User: The target is a DUF6129 domain-containing protein from Gammaproteobacteria.

Target sequence: MLNEARIDEIVSLVSQRGLDESCVAMLRQTYDDTHFTYCMDDDMNASRPFKSCEGFNVYLVSSADHCSTLTPDPELASGLVLAEVIEE

Starting antibody Fv (heavy H: and light L:, each numbered sequentially): VH: QVQLVQSGAEVKKPGASVKVSCKASGYTFTSYRIHWVRQAPGQGLEWMGTIYPEKPRTNYAQKFQGRVSMTRDTSTSTVYMELSSLRYEDTAVYYCARIISPLAPLLGYSPDDLDDYWGQGTLVTVSS VL: QSVLTQPASVSGSPGQSITISCTGTSSDVGYYDEISWYQQHPGKAPKLMIYEDSNRPSGVSSRFSGSKSGNTASLTISGLQAEDEADYYCFSYNSSKYLVFGGGTKLTVL

Predicted complex (target, then binder):
Amino acid sequence: MLNEARIDEIVSLVSQRGLDESCVAMLRQTYDDTHFTYCMDDDMNASRPFKSCEGFNVYLVSSADHCSTLTPDPELASGLVLAEVIEE
Amino acid sequence: QVQLVQSGAEVKKPGASVKVSCKASGYTFTSYRIHWVRQAPGQGLEWMGTIYPEKPRTNYAQKFQGRVSMTRDTSTSTVYMELSSLRYEDTAVYYCARIISPLAPLLGYSPDDLDDYWGQGTLVTVSS
Amino acid sequence: QSVLTQPASVSGSPGQSITISCTGTSSDVGYYDEISWYQQHPGKAPKLMIYEDSNRPSGVSSRFSGSKSGNTASLTISGLQAEDEADYYCFSYNSSKYLVFGGGTKLTVL
Repeated sequence: MLNEARIDEIVSLVSQRGLDESCVAMLRQTYDDTHFTYCMDDDMNASRPFKSCEGFNVYLVSSADHCSTLTPDPELASGLVLAEVIEE
Repeated sequence: QVQLVQSGAEVKKPGASVKVSCKASGYTFTSYRIHWVRQAPGQGLEWMGTIYPEKPRTNYAQKFQGRVSMTRDTSTSTVYMELSSLRYEDTAVYYCARIISPLAPLLGYSPDDLDDYWGQGTLVTVSS
Repeated sequence: QSVLTQPASVSGSPGQSITISCTGTSSDVGYYDEISWYQQHPGKAPKLMIYEDSNRPSGVSSRFSGSKSGNTASLTISGLQAEDEADYYCFSYNSSKYLVFGGGTKLTVL
């Protein structure tokens, strides 16, 4: 389970290092109880992100009963989507 | 019903370019990304890149960066893949495909979102 | 770069079950970057047999089943039939925005 403090820590790391495949690999090793999905924000079909950052958006994922859904609630989250934003 | 229909076979010389078309029908064209996948004779499947038709956006495999260009025409619901500086090893069947998204469970589904739709393939032969 | 490794070939007799493996080089075979399996007969486009590790599209026989454990996905074909002779590819989004096919496995039905 995530919490807001851990999400903030992750966001800070991504903001500092830049979102790419190597950043996501580091996150997976560091937070082995958290699932990370890396995609383009275009894949999210204009869903509302939990947090909008420079260059990427963050979405929270709840996985219960073999169903993965987006959640606004950090206390229900077990994973993150890190979605790269390519806009000027 | 979802259908992807590709342009016909092409023969090109090394150094030339080829542009393959893929006409989509039976769904909202701008709502789904289209992938391009090729297969050299006797070889496996190789992803080349993806186009998101709405804006558009493209995402190319590193191997093809700088040689491939994917475009679309929303008025005809058609995507295009252009491969430049052709080499003999670019001889392959080129497929367009609407591939089921791993993110679809998170975002809601329609029945058509639970399957793939592939074009018939376009043979491109590069020879002298 | 992530790589999906499949055996080059497998074989079985009619009526038997066989399993084709697909192993990633990292945790790219994860919960949310689901593995798909494709069947391809000569001269034809690939056909989706399994998506999201274990789901079958409409019209795909229940003889085809998929599973995933750790970094390895498996396609199992039960009750082998002659028409199952084809090439089989695993496929992943590789938990990144890039797509990866396995090298392919030729299934021979003897």

Expert: All structures and binding effects here are computed, so however plausible, they remain unmeasured.

User: What does H:G108A + L:D33G do?

Expert: It is predicted to diminish binding, so the starting design remains the parent. L:Gly33 loses the aspartate's faint contacts with target Arg28, His35 and Phe36. Neither residue at H:108 steadily touches the target, so the contacts explain little.

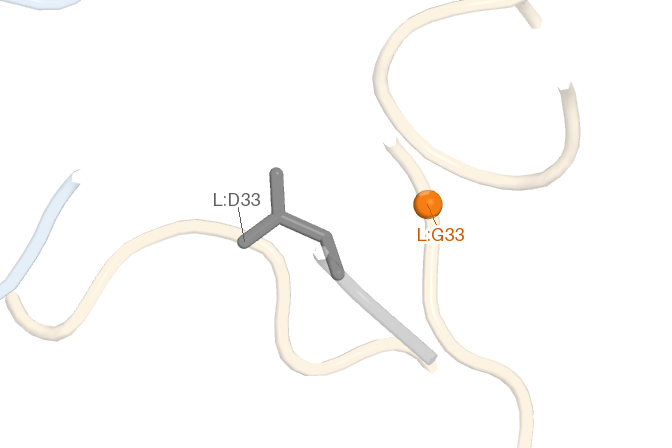
L:D33G, old binder overlaid on the new pose, with old side chains gray, new ones orange and target residues (none close enough here) blue. Each close-up shows one of several predicted models, with close polar atoms joined by dashes; the discussion ignores those that don't recur across predictions.

User: And L:G30Q + L:D33G + L:S95V + L:S96R?

Expert: The predicted effect is strongly negative, and no reliable pose emerges. In the parent, L:Ser95 and L:Ser96 hydrogen-bond to target Arg28 and Glu21. Valine lacks the hydroxyl, and arginine may be too bulky.

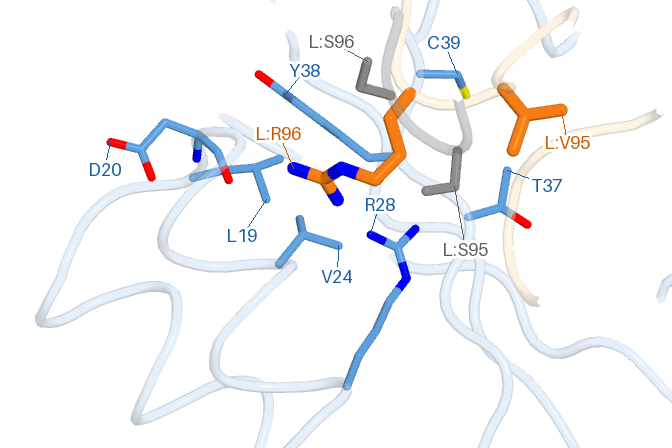
L:S96R and L:S95V overlaid on the parent's pose, near target Arg28, Thr37 and Tyr38.

User: What about H:Y52L + H:L107F + L:Y31R + L:D33G?

Expert: This variant is predicted to bind more tightly and becomes the parent. L:Arg31 lies against target Gln29, whereas the tyrosine only grazed His35. H:Leu52 keeps Asp42 but gives up Met40 and Asp43, and H:Phe107 rests on Met44, a good partner for an aromatic ring. No single substitution can be credited.

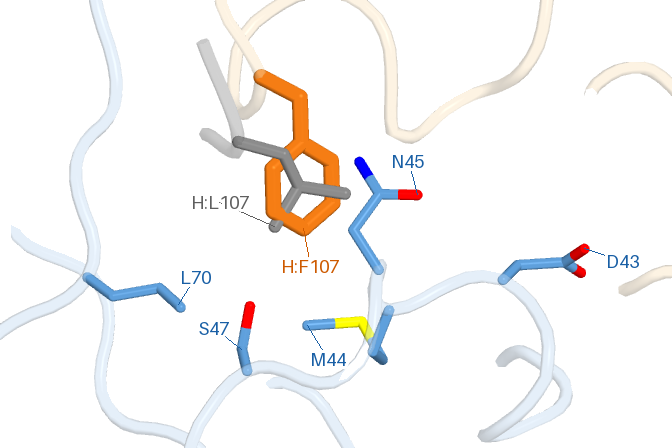
H:L107F beside target Met44, Asn45 and Leu70.

User: H:K55Y + H:F107E + L:K97F?

Expert: Expect a much weaker binder, with no dependable pose. The lysines' salt bridges to target Asp42 and Glu84 become impossible, and a charge replaces the ring on Met44. Any of these could contribute.

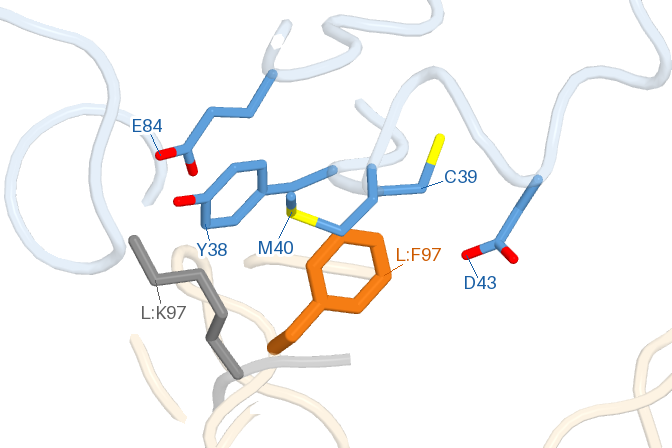
L:K97F overlaid on the parent's pose, near target Met40 and Glu84.

User: How does H:R57K + H:N59L + L:D28N + L:E34W fare?

Expert: It is predicted to bind more weakly. H:Lys57 keeps the salt bridge to target Glu88 but loses the one to Asp42, perhaps because lysine spans two carboxylates less easily than arginine. H:Leu59 and L:Trp34 lose light contacts with Met40 and His35.

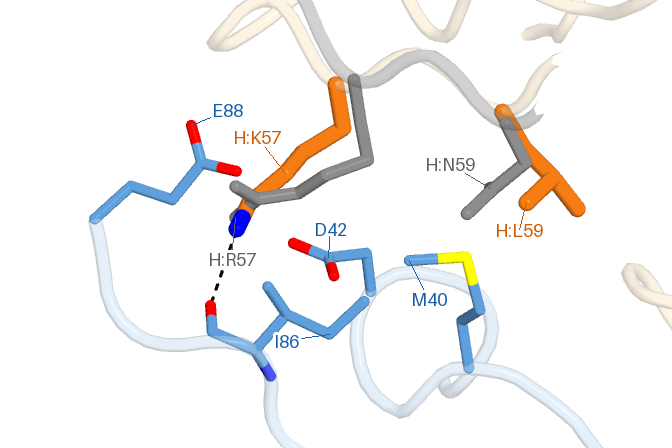
H:R57K and H:N59L near target Met40, Asp42, Ile86 and Glu88.

User: And H:R57I + L:S27L?

Expert: The predicted effect is sharply negative, leaving the pose uncertain. L:Ser27 has no steady target contact, so the likelier cause is losing H:Arg57, whose charge pairs with target Asp42 and Glu88.

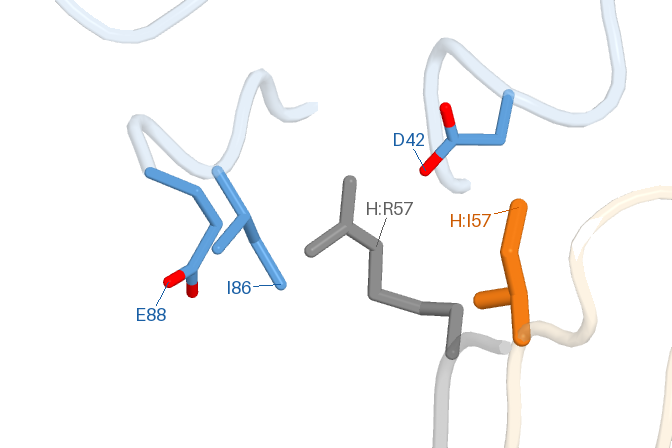
H:R57I near target Asp42, Ile86 and Glu88.

User: What of H:R57N + H:L103R + L:G33E + L:Y98M?

Expert: These are predicted to diminish binding greatly, and the model cannot place the antibody confidently. Besides removing the H:57 charge, they put one where H:Leu103 packs against target Cys39, Asp43 and Met44, and remove the L:Tyr98 ring from Glu21 and Tyr38.

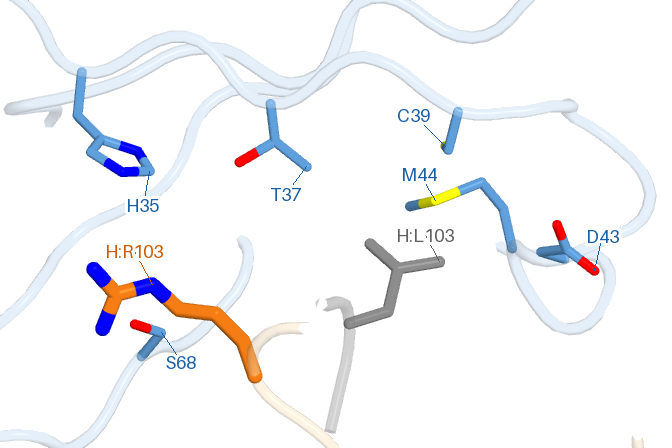
H:L103R overlaid on the parent's pose, near target Cys39, Asp43 and Met44.

User: H:R57G + H:F107Q + L:N94M + L:Y98R?

Expert: This is expected to be a far weaker binder, again without a trustworthy pose. Glycine cannot form the H:Arg57 salt bridges, polar glutamine replaces the ring on target Met44, and the L:Asn94 side chain that hydrogen-bonds to Arg28 is gone.

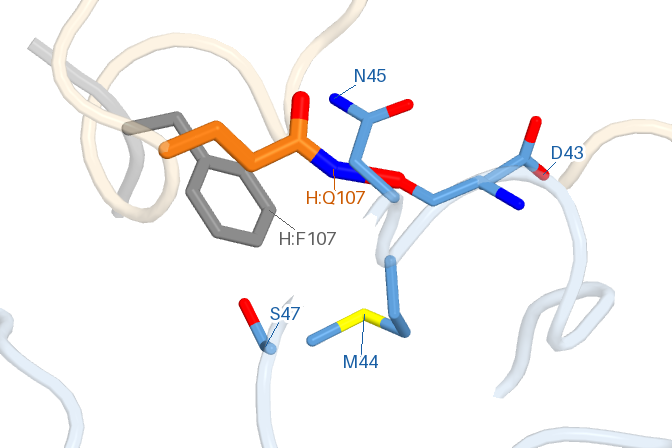
H:F107Q near target Asp43, Met44 and Asn45.

User: What does H:L103N + L:N94Q do?

Expert: It is predicted to bind much more weakly. L:Gln94 keeps the hydrogen bond to target Arg28 and adds contact with Tyr38. H:Asn103 bonds to the Asp43 backbone but leaves Cys39 and Met44, suggesting that hydrophobic packing matters more here than an extra hydrogen bond.

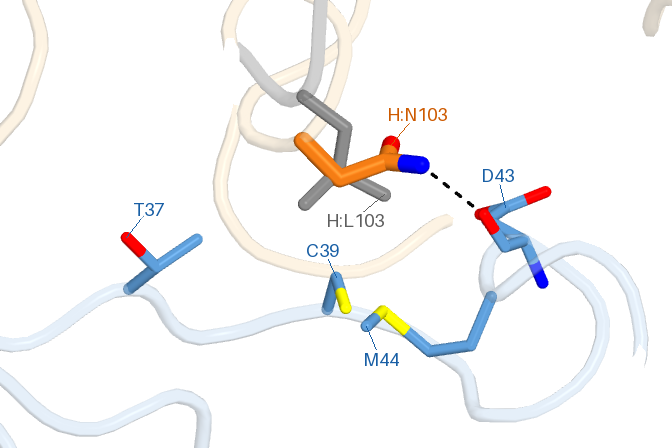
H:L103N near target Cys39, Asp43 and Met44.

User: And H:R57Y + H:L103H + L:Y32S?

Expert: The predicted effect is heavily negative, with no settled pose. L:Tyr32 has no steady contact in the parent, so the inference points to the lost H:Arg57 charge and the polar ring replacing H:Leu103.

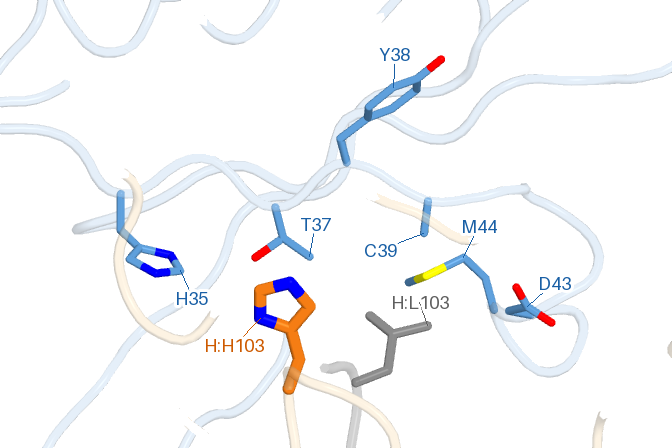
H:L103H overlaid on the parent's pose, near target Cys39, Asp43 and Met44.

User: How about L:E34D + L:N94L?

Expert: The pair is predicted to boost binding and is carried forward. The shorter L:Asp34 hydrogen-bonds to target His35, which the glutamate only brushed. L:Leu94 trades the Arg28 hydrogen bond for packing against Glu21. Nearby, L:Ser96 gains bonds to Asp43 and the Tyr38 backbone, so the loop may sit better along that strand.

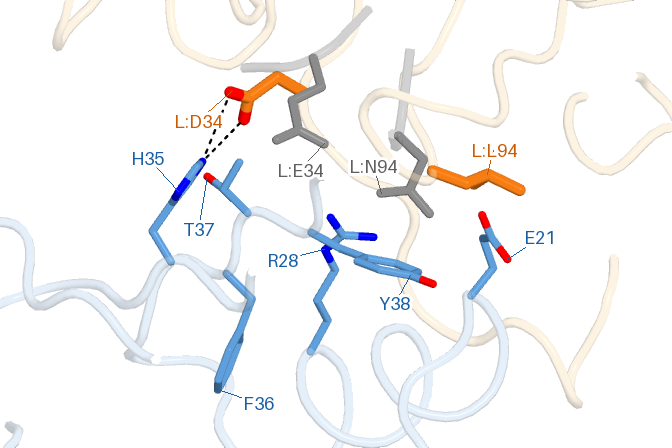
L:N94L and L:E34D near target Glu21, Arg28, His35 and Tyr38.

User: H:Y32H + L:Y32F + L:K97A?

Expert: This is expected to be a stronger binder and becomes the parent. L:Ala97 keeps target Met40 but loses the lysine's Tyr38 contacts and Glu84 salt bridge, so that bridge appears dispensable. H:His32 still makes no steady contact and L:Phe32 still skims Arg28. L:Arg31 gains a backbone hydrogen bond with Ala25, but the contacts do not clearly explain the gain.

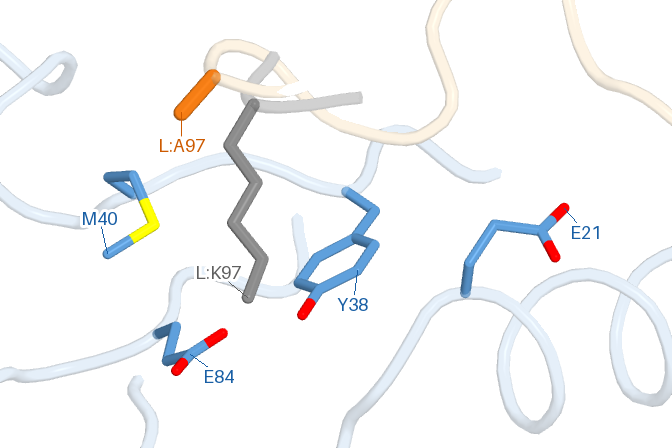
L:K97A near target Tyr38, Met40 and Glu84.

User: What about L:G30M + L:F32Y + L:D34K + L:S96N?

Expert: Together they are predicted to diminish binding severely. L:Lys34 loses target His35. L:Asn96 keeps Asp43 but loses the serine's hold on Tyr38, Cys39 and Met40, perhaps because it is too large to lie against the strand. L:Tyr32 gains packing on Arg28, apparently too little to compensate.

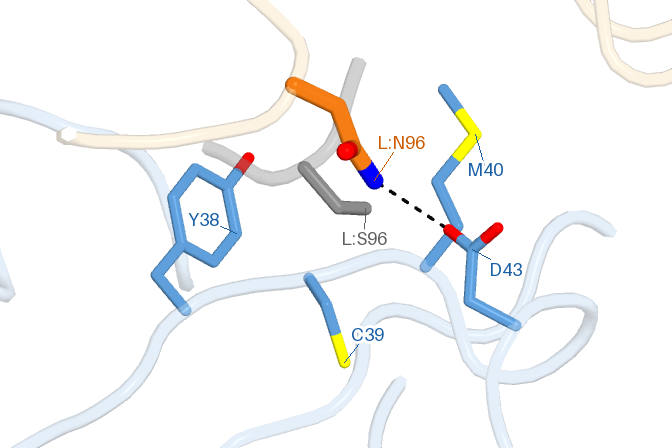
L:S96N near target Tyr38, Cys39, Met40 and Asp43.

User: And L:F32Y + L:D34A + L:S95Y?

Expert: The variant is predicted to bind far more weakly. L:Tyr95 adds packing on target Met40 and L:Tyr32 a backbone hydrogen bond to Arg28, but L:Ala34 loses His35, and L:Arg31 loses Ala25 and Gln29. This variant shares both L:F32Y and the lost aspartate with the previous one, so their effects cannot be separated.

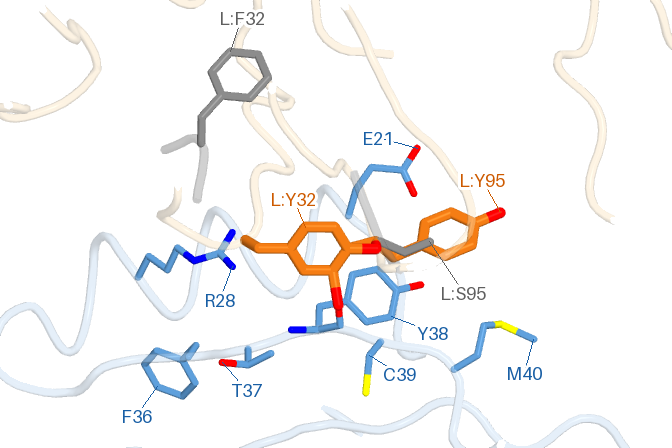
L:F32Y and L:S95Y, old binder overlaid on the new pose, near target Arg28, Tyr38 and Met40.

User: What does H:L106T + H:F107L + L:S96H do?

Expert: Its predicted effect is negative. The smaller H:Thr106 keeps the target's Ser68–Leu70 loop but no longer reaches Val61, and H:Leu107 exchanges Asn45 for Leu70. L:His96 packs along Tyr38–Met40 without the serine's hydrogen bonds, a plausible cost.

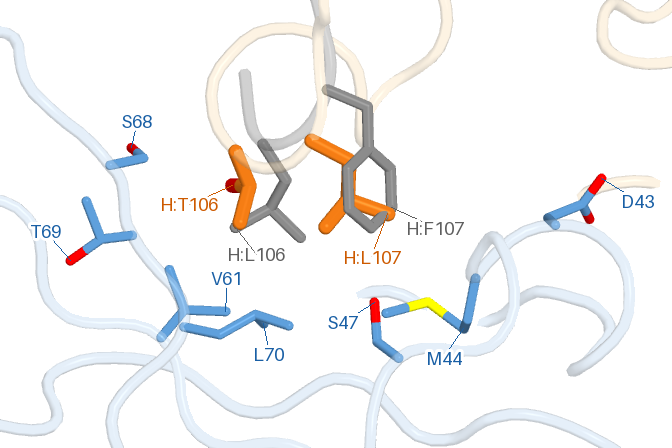
H:L106T and H:F107L near target Met44, Val61 and Leu70.

User: H:R57K + H:L106F + L:S95A?

Expert: It is expected to be a much weaker binder. H:Lys57 pairs with target Asp42 but loses Glu88 and Ile86, again bridging only one acid. H:Phe106 gains Val81 and drops Thr69, while H:Leu103 loses Val81, which may reflect crowding. L:Ala95 keeps the serine's contact with Tyr38.

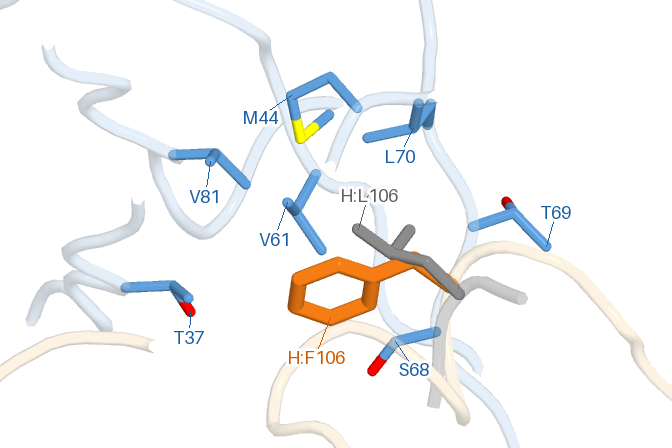
H:L106F near target Val61, Thr69, Leu70 and Val81.

User: Which design comes out best, and what does this target want?

Expert: The best combines H:Y32H + H:Y52L + H:L107F + L:Y31R + L:Y32F + L:D33G + L:E34D + L:N94L + L:K97A. It is predicted to bind far more tightly than the starting design, with a confidently modelled interface.

Its sequence is: VH: QVQLVQSGAEVKKPGASVKVSCKASGYTFTSHRIHWVRQAPGQGLEWMGTILPEKPRTNYAQKFQGRVSMTRDTSTSTVYMELSSLRYEDTAVYYCARIISPLAPLFGYSPDDLDDYWGQGTLVTVSS VL: QSVLTQPASVSGSPGQSITISCTGTSSDVGRFGDISWYQQHPGKAPKLMIYEDSNRPSGVSSRFSGSKSGNTASLTISGLQAEDEADYYCFSYLSSAYLVFGGGTKLTVL

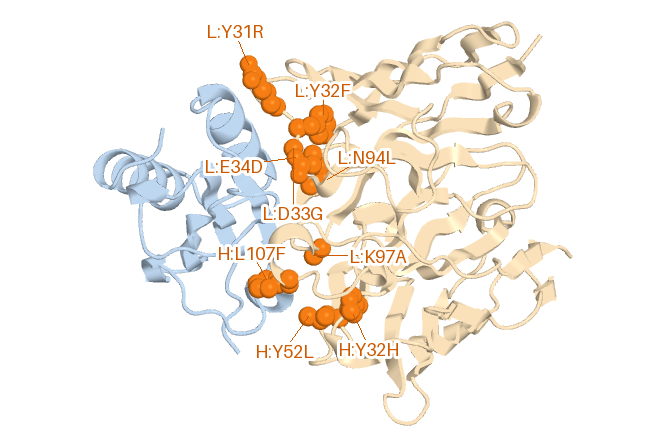
The final complex, target pale blue and binder pale orange, with side chains that differ from the start as orange spheres.

The predictions favor positive charge against the target's acidic patch: H:Arg33 at Asp43, H:Lys55 at Asp42, and H:Arg57 spanning Asp42 and Glu88. Beside it they favor hydrophobic side chains, with H:Leu103 on Cys39, Met44 and Val81, H:Leu106 on Val61 and Leu70, and H:Phe107 on Met44.

On the light chain, they favor L:Asp34 bonded to target His35, L:Arg31 against the Ala25–Gln29 helix, L:Leu94 on Glu21, and small residues at L:95–97 along Tyr38–Met40, especially the hydrogen-bonding L:Ser96.

They disfavor replacing H:Arg57, even with lysine, as well as polar residues at H:103 or H:107, larger ones at L:96, and losing the acid at L:34. Every substitution comes in a group, so these preferences are inferences from patterns across variants.